User: The target is the UPF0102 protein H9690_06360 from Bacillota, possibly one domain of it, and the binder is a nanobody. How does the starting design sit?

Target: MNNKTKGDSGERIAENYLKSKGYRIVDRNFRTREGEIDIIAANDGYLVFVEVKERFSDKYGYAAEAVGLRKQNKISQVASQYIKKYRYFDVNVRFDVIEVYFDEKRIEHIENAFDSFLRY

Starting nanobody: EVQLVESGGGLVQPGGSLRLSCAASGFSISRYYMAWFRQAPGKEREFVAESKTVRRTGYGASVVGRFTMSRDDSKNTVYLQMNSLRAEDTAVYYCAAVPSTSRTREYTYWGQGTLVTVSS

Modelled complex:
Amino acid sequence: MNNKTKGDSGERIAENYLKSKGYRIVDRNFRTREGEIDIIAANDGYLVFVEVKERFSDKYGYAAEAVGLRKQNKISQVASQYIKKYRYFDVNVRFDVIEVYFDEKRIEHIENAFDSFLRY
Amino acid sequence: EVQLVESGGGLVQPGGSLRLSCAASGFSISRYYMAWFRQAPGKEREFVAESKTVRRTGYGASVVGRFTMSRDDSKNTVYLQMNSLRAEDTAVYYCAAVPSTSRTREYTYWGQGTLVTVSS
């Protein structure tokens, strides 16, 4: 089985959710040497960098913190590279997390899940 | 005395919209995860939506894209905006609360429910 196929399933679910909420999908799977961003979307004047987390269940309690500091830093660095490459210099940016729970058939959207580590 | 009081239910045509409210008294919702559940006659109670914070909201697969939950901690109230209603959305809708420190989904407080009927 292709590992990309399973990851695409959660990302496809998250993408469809975002579209249903009025987001426009700008880019997918943007990769650099520093890391990758799963979904990049636009909504209400924001450029939104989205991390998708796939889970099967949270039956052992509510999920812990959405994204660790090391991952937040990597996502921020990749977002900075995207902004520079496509010249999004005067655009409000936001970092969101979408969690997909396959067994419970549930999705969680955490808007503005962490602050950026962006440096110019 | 702790109470959760739902309102806004009624009869609506398919494709229509309703907005439910749940006013809490006797505790502050700011320290609670708030949720909506529904139960149709002869069926088990079904998760609809949960608000952990103003920025963290989850939805069941059957309502994703059609329902939007929100909270206003200053008014001690949560809302459920239901759009594109279908006959299968007919149910009694319940507001529920669980402390944000809880390790389980054992909701502590429940409302009496408000009936939503989707029929022509």

Expert: Its CDR2 runs along a target strand. Numbering each chain sequentially, binder Arg55, Thr57, Tyr59 and framework Ala61 form backbone hydrogen bonds with target Glu111, His109, Ile107 and Lys105, respectively. Binder Lys52 and Arg56 reach acidic target side chains, while binder Tyr33 and Glu50 rest against target Tyr62. Every structure and binding effect here is a computed estimate, not a measurement.

User: How does a design with Arg55 to Tyr and Thr57 to Pro compare in predicted affinity?

Expert: It falls far short of the start, with no reliable pose. The old residues bond to the backbone of target Glu111 and His109. Proline lacks an amide hydrogen and could disrupt that pairing, though either swap may be responsible.

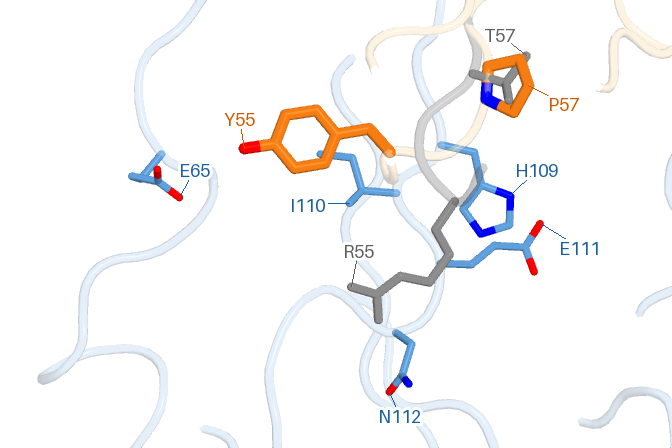
Arg55 to Tyr and Thr57 to Pro overlaid on the earlier pose near target His109 and Glu111, with old side chains gray, new ones orange and target residues blue. Each close-up shows one of several predicted models, with close polar atoms joined by dashes; the description keeps to bonds found in a majority of the models.

User: If the incumbent, our best design so far, acquires Lys52 to Ile, which way does binding move?

Expert: Sharply downward, the prediction says. Lysine lies against target Tyr62 and forms a salt bridge with target Glu108; isoleucine yields no dependable pose. Its branched shape may fit poorly where a flexible chain sits.

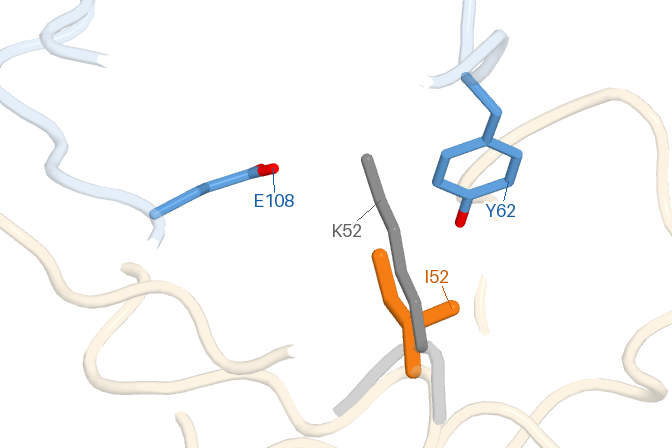
Lys52 to Ile beside target Tyr62 and Glu108.

User: Does Lys52 to Tyr undermine what the incumbent does well?

Expert: Yes, severely, as modelled. A ring might seem a good partner for target Tyr62, but the complex becomes uncertain. Bulk beside target Glu108, with no positive charge to offer, is a plausible problem.

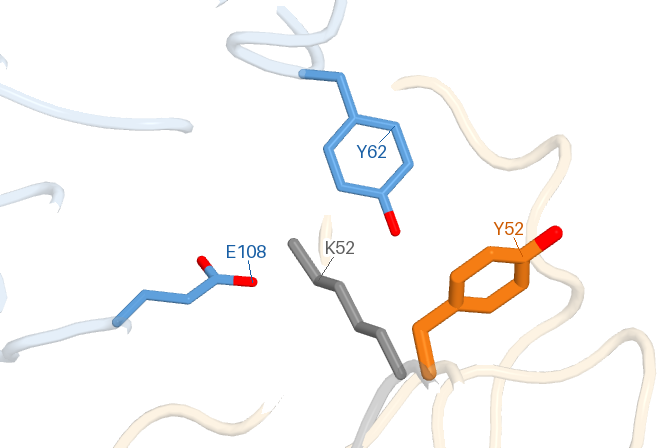
Lys52 to Tyr beside target Tyr62 and Glu108.

User: Would a design with Tyr33 to Glu and Gly58 to Tyr lose grip?

Expert: Yes, its predicted grip loosens greatly, and no clear pose emerges. Binder Tyr33 leans on target Tyr62, and Gly58 only grazes target Ile107 and Glu108. Removing one ring could cost packing, while adding the other could crowd the strand.

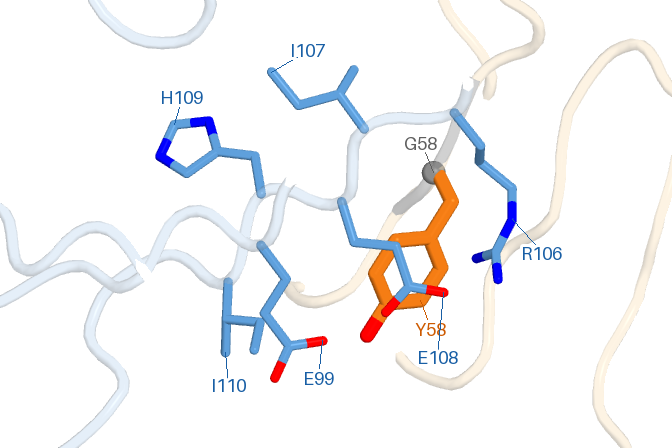
Gly58 to Tyr overlaid on the earlier pose near target Arg106, Ile107 and Glu108.

User: How does Glu50 to Asp with Gly58 to Tyr compare?

Expert: It is predicted to fall well short, without a settled pose. Binder Glu50 hydrogen-bonds to target Tyr62, which the shorter aspartate may not reach. Tyrosine at 58 is again suspect, but is not isolated.

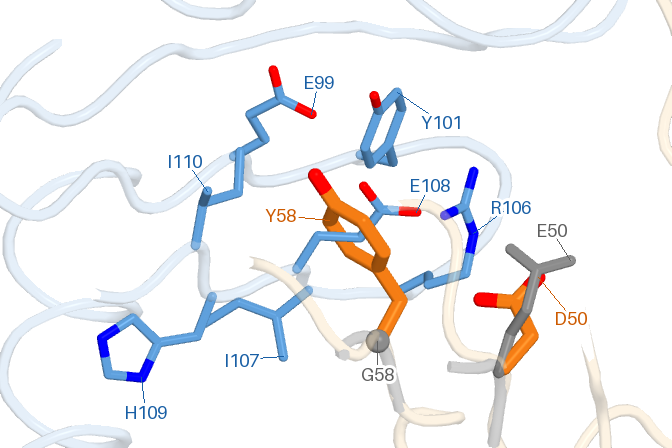
Gly58 to Tyr and Glu50 to Asp overlaid on the earlier pose near target Arg106 and Glu108.

User: Where does binding move with Arg56 to Leu and Arg103 to Ile?

Expert: Far downward, most likely, with no trustworthy pose. Binder Arg56 forms salt bridges with target Glu99 and Glu108, which leucine cannot do. Binder Arg103 merely brushes the target's Tyr62 loop, so position 56 is the likelier cause.

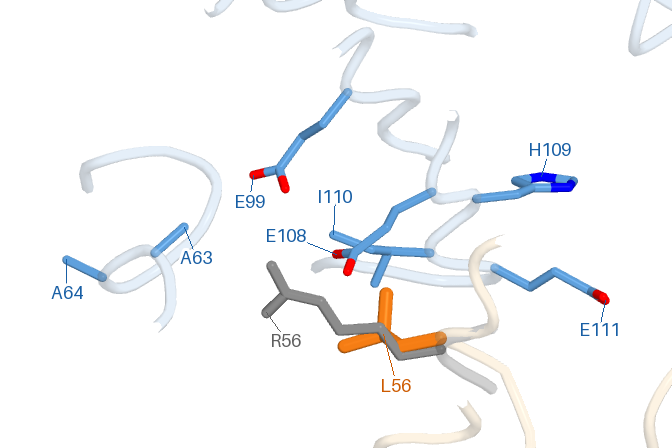
Arg56 to Leu overlaid on the earlier pose near target Glu99, Glu108 and Ile110.

User: Does Lys52 to Arg with Arg105 to Asp undermine the incumbent?

Expert: Yes, heavily; the model cannot place this design convincingly. Position 52 keeps its charge but grows. In CDR3, Arg105 has a salt bridge to target Asp58, which aspartate would repel, although it might suit nearby target Arg106. The effects cannot be separated.

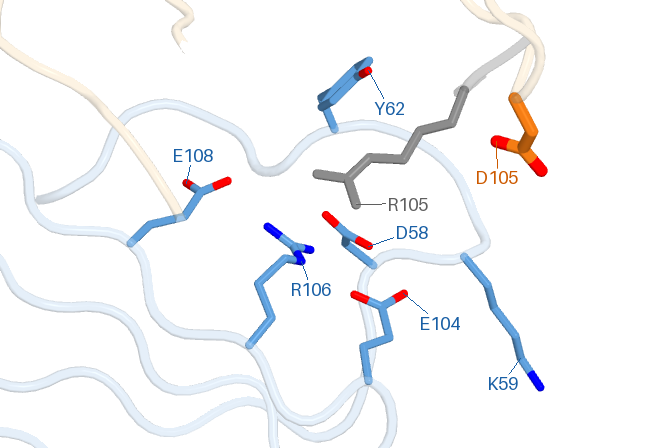
Arg105 to Asp overlaid on the earlier pose near target Asp58, Tyr62 and Arg106.

User: Would Gly58 to Ala alone loosen the grip?

Expert: No, the predicted grip tightens, and this design becomes the incumbent. Where glycine hardly makes contact, alanine nestles against target Arg106 and Glu108. Binder Tyr59 also gains packing on target Lys21, and binder Val64 on target Ile107. The methyl probably fills a small gap and may steady the strand.

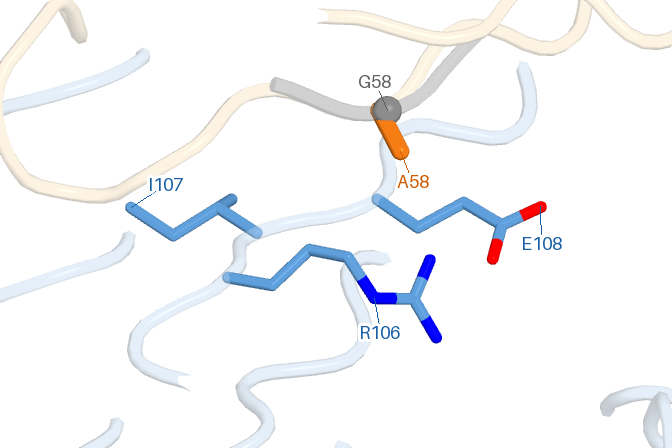
Gly58 to Ala beside target Arg106, Ile107 and Glu108.

User: How does Glu50 to Tyr compare with this new incumbent?

Expert: Its expected affinity is much lower, and its pose is unresolved. Binder Glu50 now only skims target Arg106, so lost contacts hardly explain this. The position may need glutamate's particular length and charge.

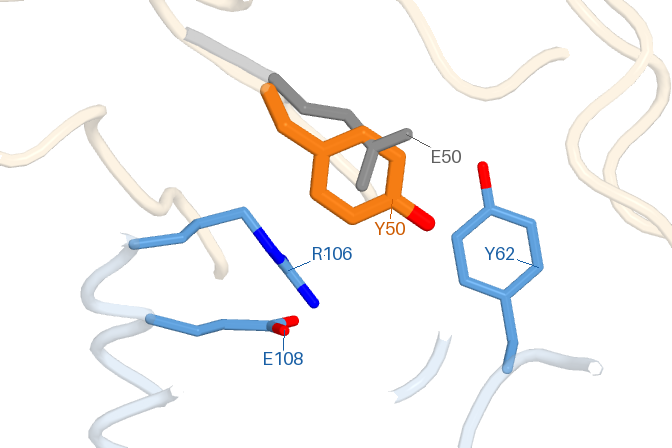
Glu50 to Tyr overlaid on the earlier pose near target Tyr62, Arg106 and Glu108.

User: Which direction does Arg56 to Glu take binding?

Expert: Steeply downward in the prediction, leaving no credible pose. Arginine pairs with target Glu108 and lies against target Ile110. Glutamate brings negative charge to an acidic patch, so repulsion presumably replaces attraction.

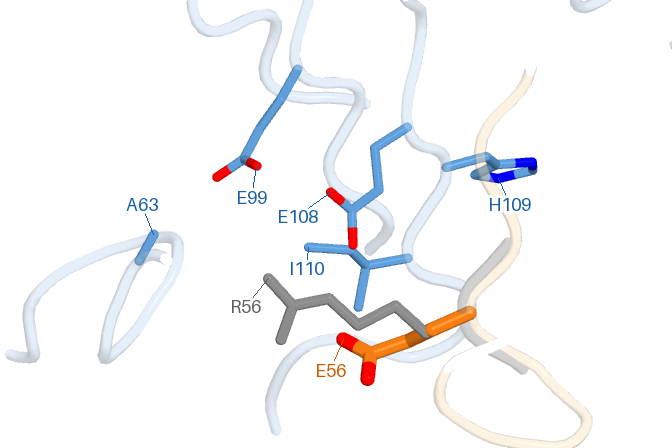
Arg56 to Glu overlaid on the earlier pose near target Glu99, Glu108 and Ile110.

User: Does Ala58 to Gly with Arg105 to Gln undermine the incumbent?

Expert: Yes, the predicted loss is large. The swaps remove the methyl against target Arg106 and Glu108 and the charge that pairs with target Asp58. No firm pose remains, whereas the start has one with glycine, which suggests binder Arg105 contributes.

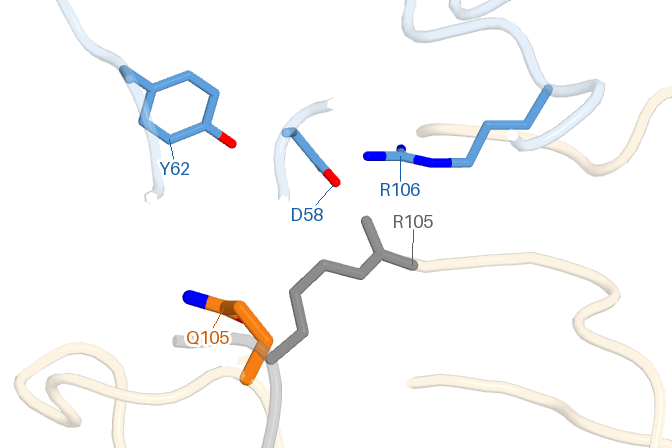
Arg105 to Gln beside target Asp58, Tyr62 and Arg106.

User: Would Tyr59 to Gly cost grip?

Expert: Yes, the modelled grip loosens. Glycine keeps the backbone bond to target Ile107 but gives up the ring's packing on target Tyr17 and Lys21. Binder Phe67 and Thr68 also lose hydrogen bonds to that lysine. Binder Glu50 gains a salt bridge with target Arg106, apparently too little to compensate.

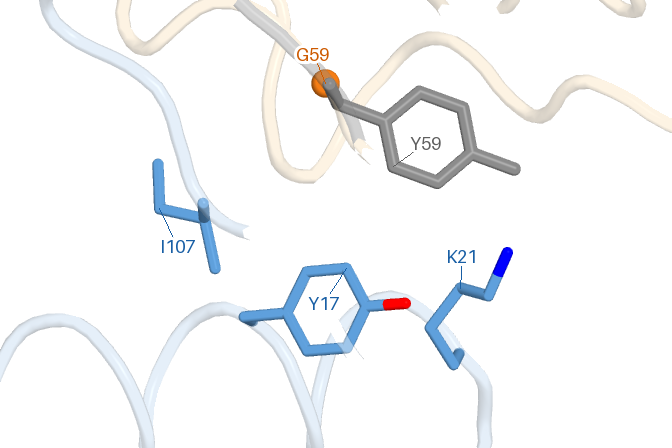
Tyr59 to Gly beside target Tyr17, Lys21 and Ile107.

User: How does Thr57 to Asn with Tyr59 to Asp compare?

Expert: It outperforms the incumbent in prediction and replaces it, keeping Ala58. The backbone bonds to target His109 and Ile107 persist, and Asp59 trades ring packing for a salt bridge with target Lys21. As with glycine, binder Glu50 pairs with target Arg106, and binder Phe67 and Thr68 release the lysine. Aspartate's charge may make the difference, but Asn57 could share the credit.

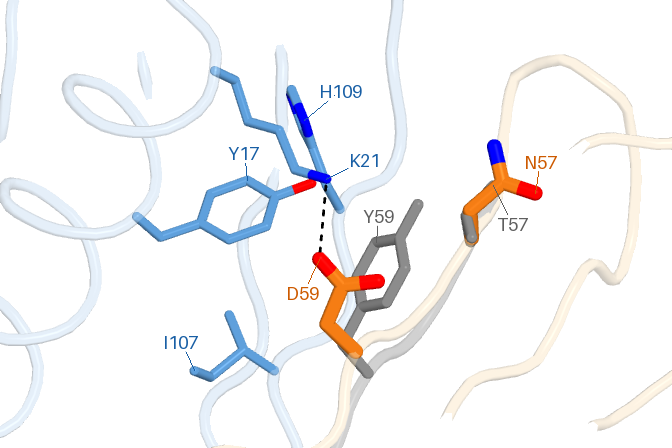
Tyr59 to Asp and Thr57 to Asn beside target Tyr17, Lys21, Ile107 and His109.

User: If the incumbent acquires Asn57 to Ile and Asp59 to Tyr, where does binding go?

Expert: A long way down, most likely. The backbone bonds survive, but the salt bridge to target Lys21 gives way to packing on target Tyr17. Binder Glu50 and Arg103 even gain bonds to target Tyr62. Since earlier incumbents carry Tyr59, isoleucine may contribute, though the contacts do not explain so large a drop.

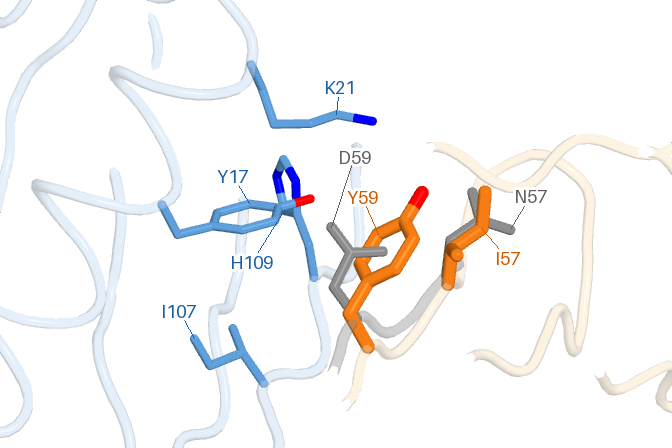
Asp59 to Tyr and Asn57 to Ile beside target Tyr17, Lys21, Ile107 and His109.

User: Does Arg55 to Gln with Arg56 to Pro undermine the incumbent?

Expert: Yes, badly, with no convincing pose predicted. Glutamine could in principle keep Arg55's backbone bond to target Glu111. Proline, however, cannot replace Arg56's salt bridges to target Glu99 and Glu108 and may distort the strand, making it the stronger suspect.

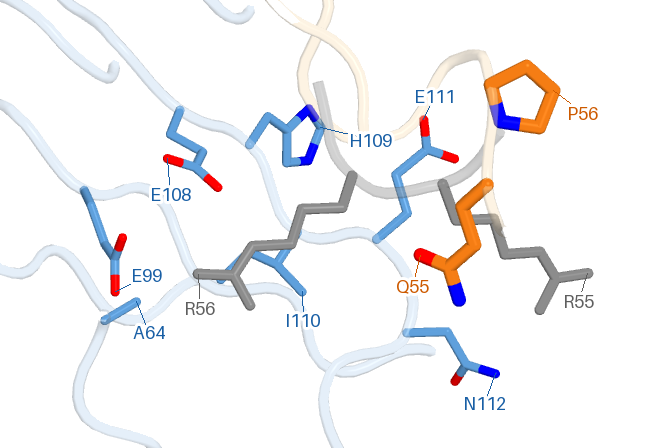
Arg56 to Pro and Arg55 to Gln overlaid on the earlier pose near target Glu99, Glu108 and Glu111.

User: Would Glu50 to Asp on its own lose grip?

Expert: Yes, the computed grip loosens drastically and the pose becomes doubtful. Glutamate here forms a salt bridge with target Arg106. Aspartate has the same charge but is one carbon shorter, so reach seems to matter. This swap might also account for the earlier design that pairs it with Tyr58.

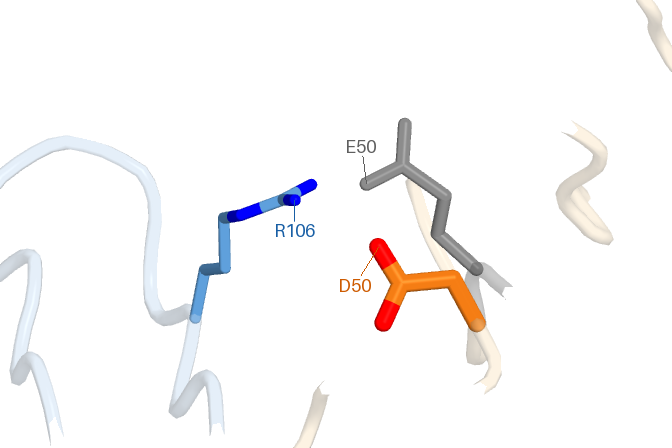
Glu50 to Asp overlaid on the earlier pose near target Arg106.

User: How does Arg56 to Gln with Asn57 to Ile compare?

Expert: It falls far short in predicted affinity. Neither new residue holds a lasting contact, so the links to target Glu99, Glu108 and His109 disappear, along with binder Arg55's bond to target Glu111. Binder Asp59 gains contact with target Tyr17. Without the positive charge, one end of the strand pairing may fray, though isoleucine could contribute.

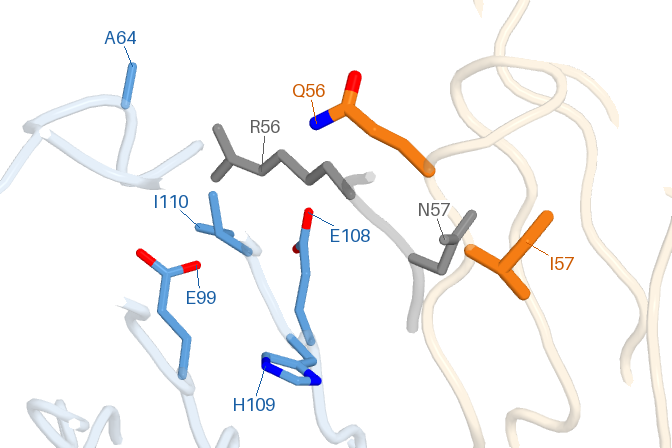
Arg56 to Gln and Asn57 to Ile beside target Glu99, Glu108, His109 and Ile110.

User: Which way do Lys52 to Ala and Asp59 to Ile move binding?

Expert: Probably nowhere; the prediction stays about flat, and the incumbent stands. Alanine loses the salt bridge to target Glu108, but binder Arg105 takes it up, and position 52 no longer puts positive charge near target Arg106. Ile59 keeps its backbone bond and exchanges the salt bridge to target Lys21 for packing on target Tyr17. Neither original charge seems indispensable in this combination.

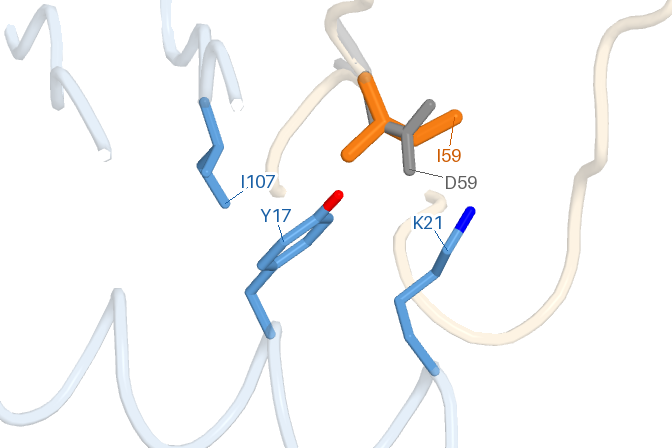
Asp59 to Ile beside target Tyr17, Lys21 and Ile107.

User: Does Lys52 to Trp with Asn57 to Tyr undermine the incumbent?

Expert: Yes, the modelled decline is steep, with no secure pose. Large rings replace the lysine paired with target Glu108 and the asparagine bonded to target His109. Crowding at 52 would fit the other swaps there, but Tyr57 may also interfere.

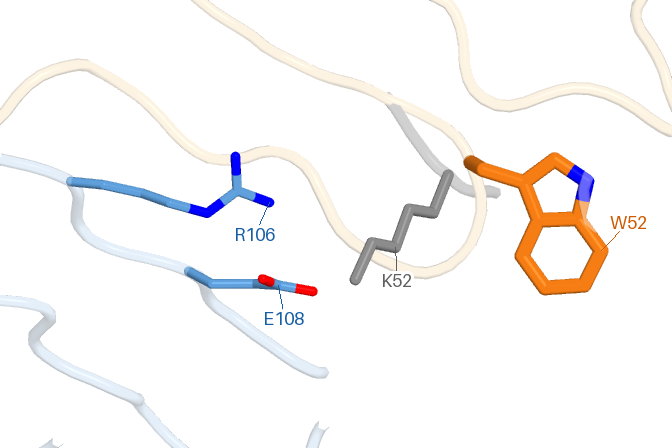
Lys52 to Trp overlaid on the earlier pose near target Arg106 and Glu108.

User: Which design is best overall?

Expert: The one carrying Gly58 to Ala, Thr57 to Asn and Tyr59 to Asp. It is predicted to bind far better than the start, with a confidently modelled interface.

Final nanobody: EVQLVESGGGLVQPGGSLRLSCAASGFSISRYYMAWFRQAPGKEREFVAESKTVRRNADGASVVGRFTMSRDDSKNTVYLQMNSLRAEDTAVYYCAAVPSTSRTREYTYWGQGTLVTVSS

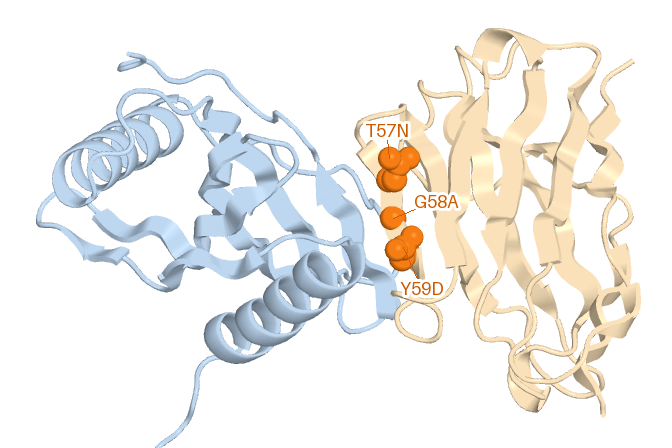
The whole final complex, with the target pale blue, the binder pale orange and side chains that differ from the start as orange spheres.

User: What does this target want from a binder?

Expert: The predictions favor an intact strand pairing, with binder positions 55, 57, 59 and 61 bonded to the target backbone from Glu111 to Lys105. Along it, they favor arginine at 56 for target Glu99 and Glu108, alanine at 58 for a close fit, and full-length glutamate at 50 for target Arg106. Asparagine at 57 with aspartate at 59, facing target Lys21, is the preferred pair, although isoleucine at 59 keeps pace when 52 is alanine. Otherwise, lysine suits 52, and binder Arg105 appears worth keeping.

The predictions disfavor reversing the charge at 56, shortening or enlarging 50, placing branched or bulky residues at 52, and stripping 59 to glycine. Removing the charge at 56, proline within the strand, large hydrophobic residues at 57 and tyrosine at 58 also look unfavorable, though that evidence comes only from combined swaps.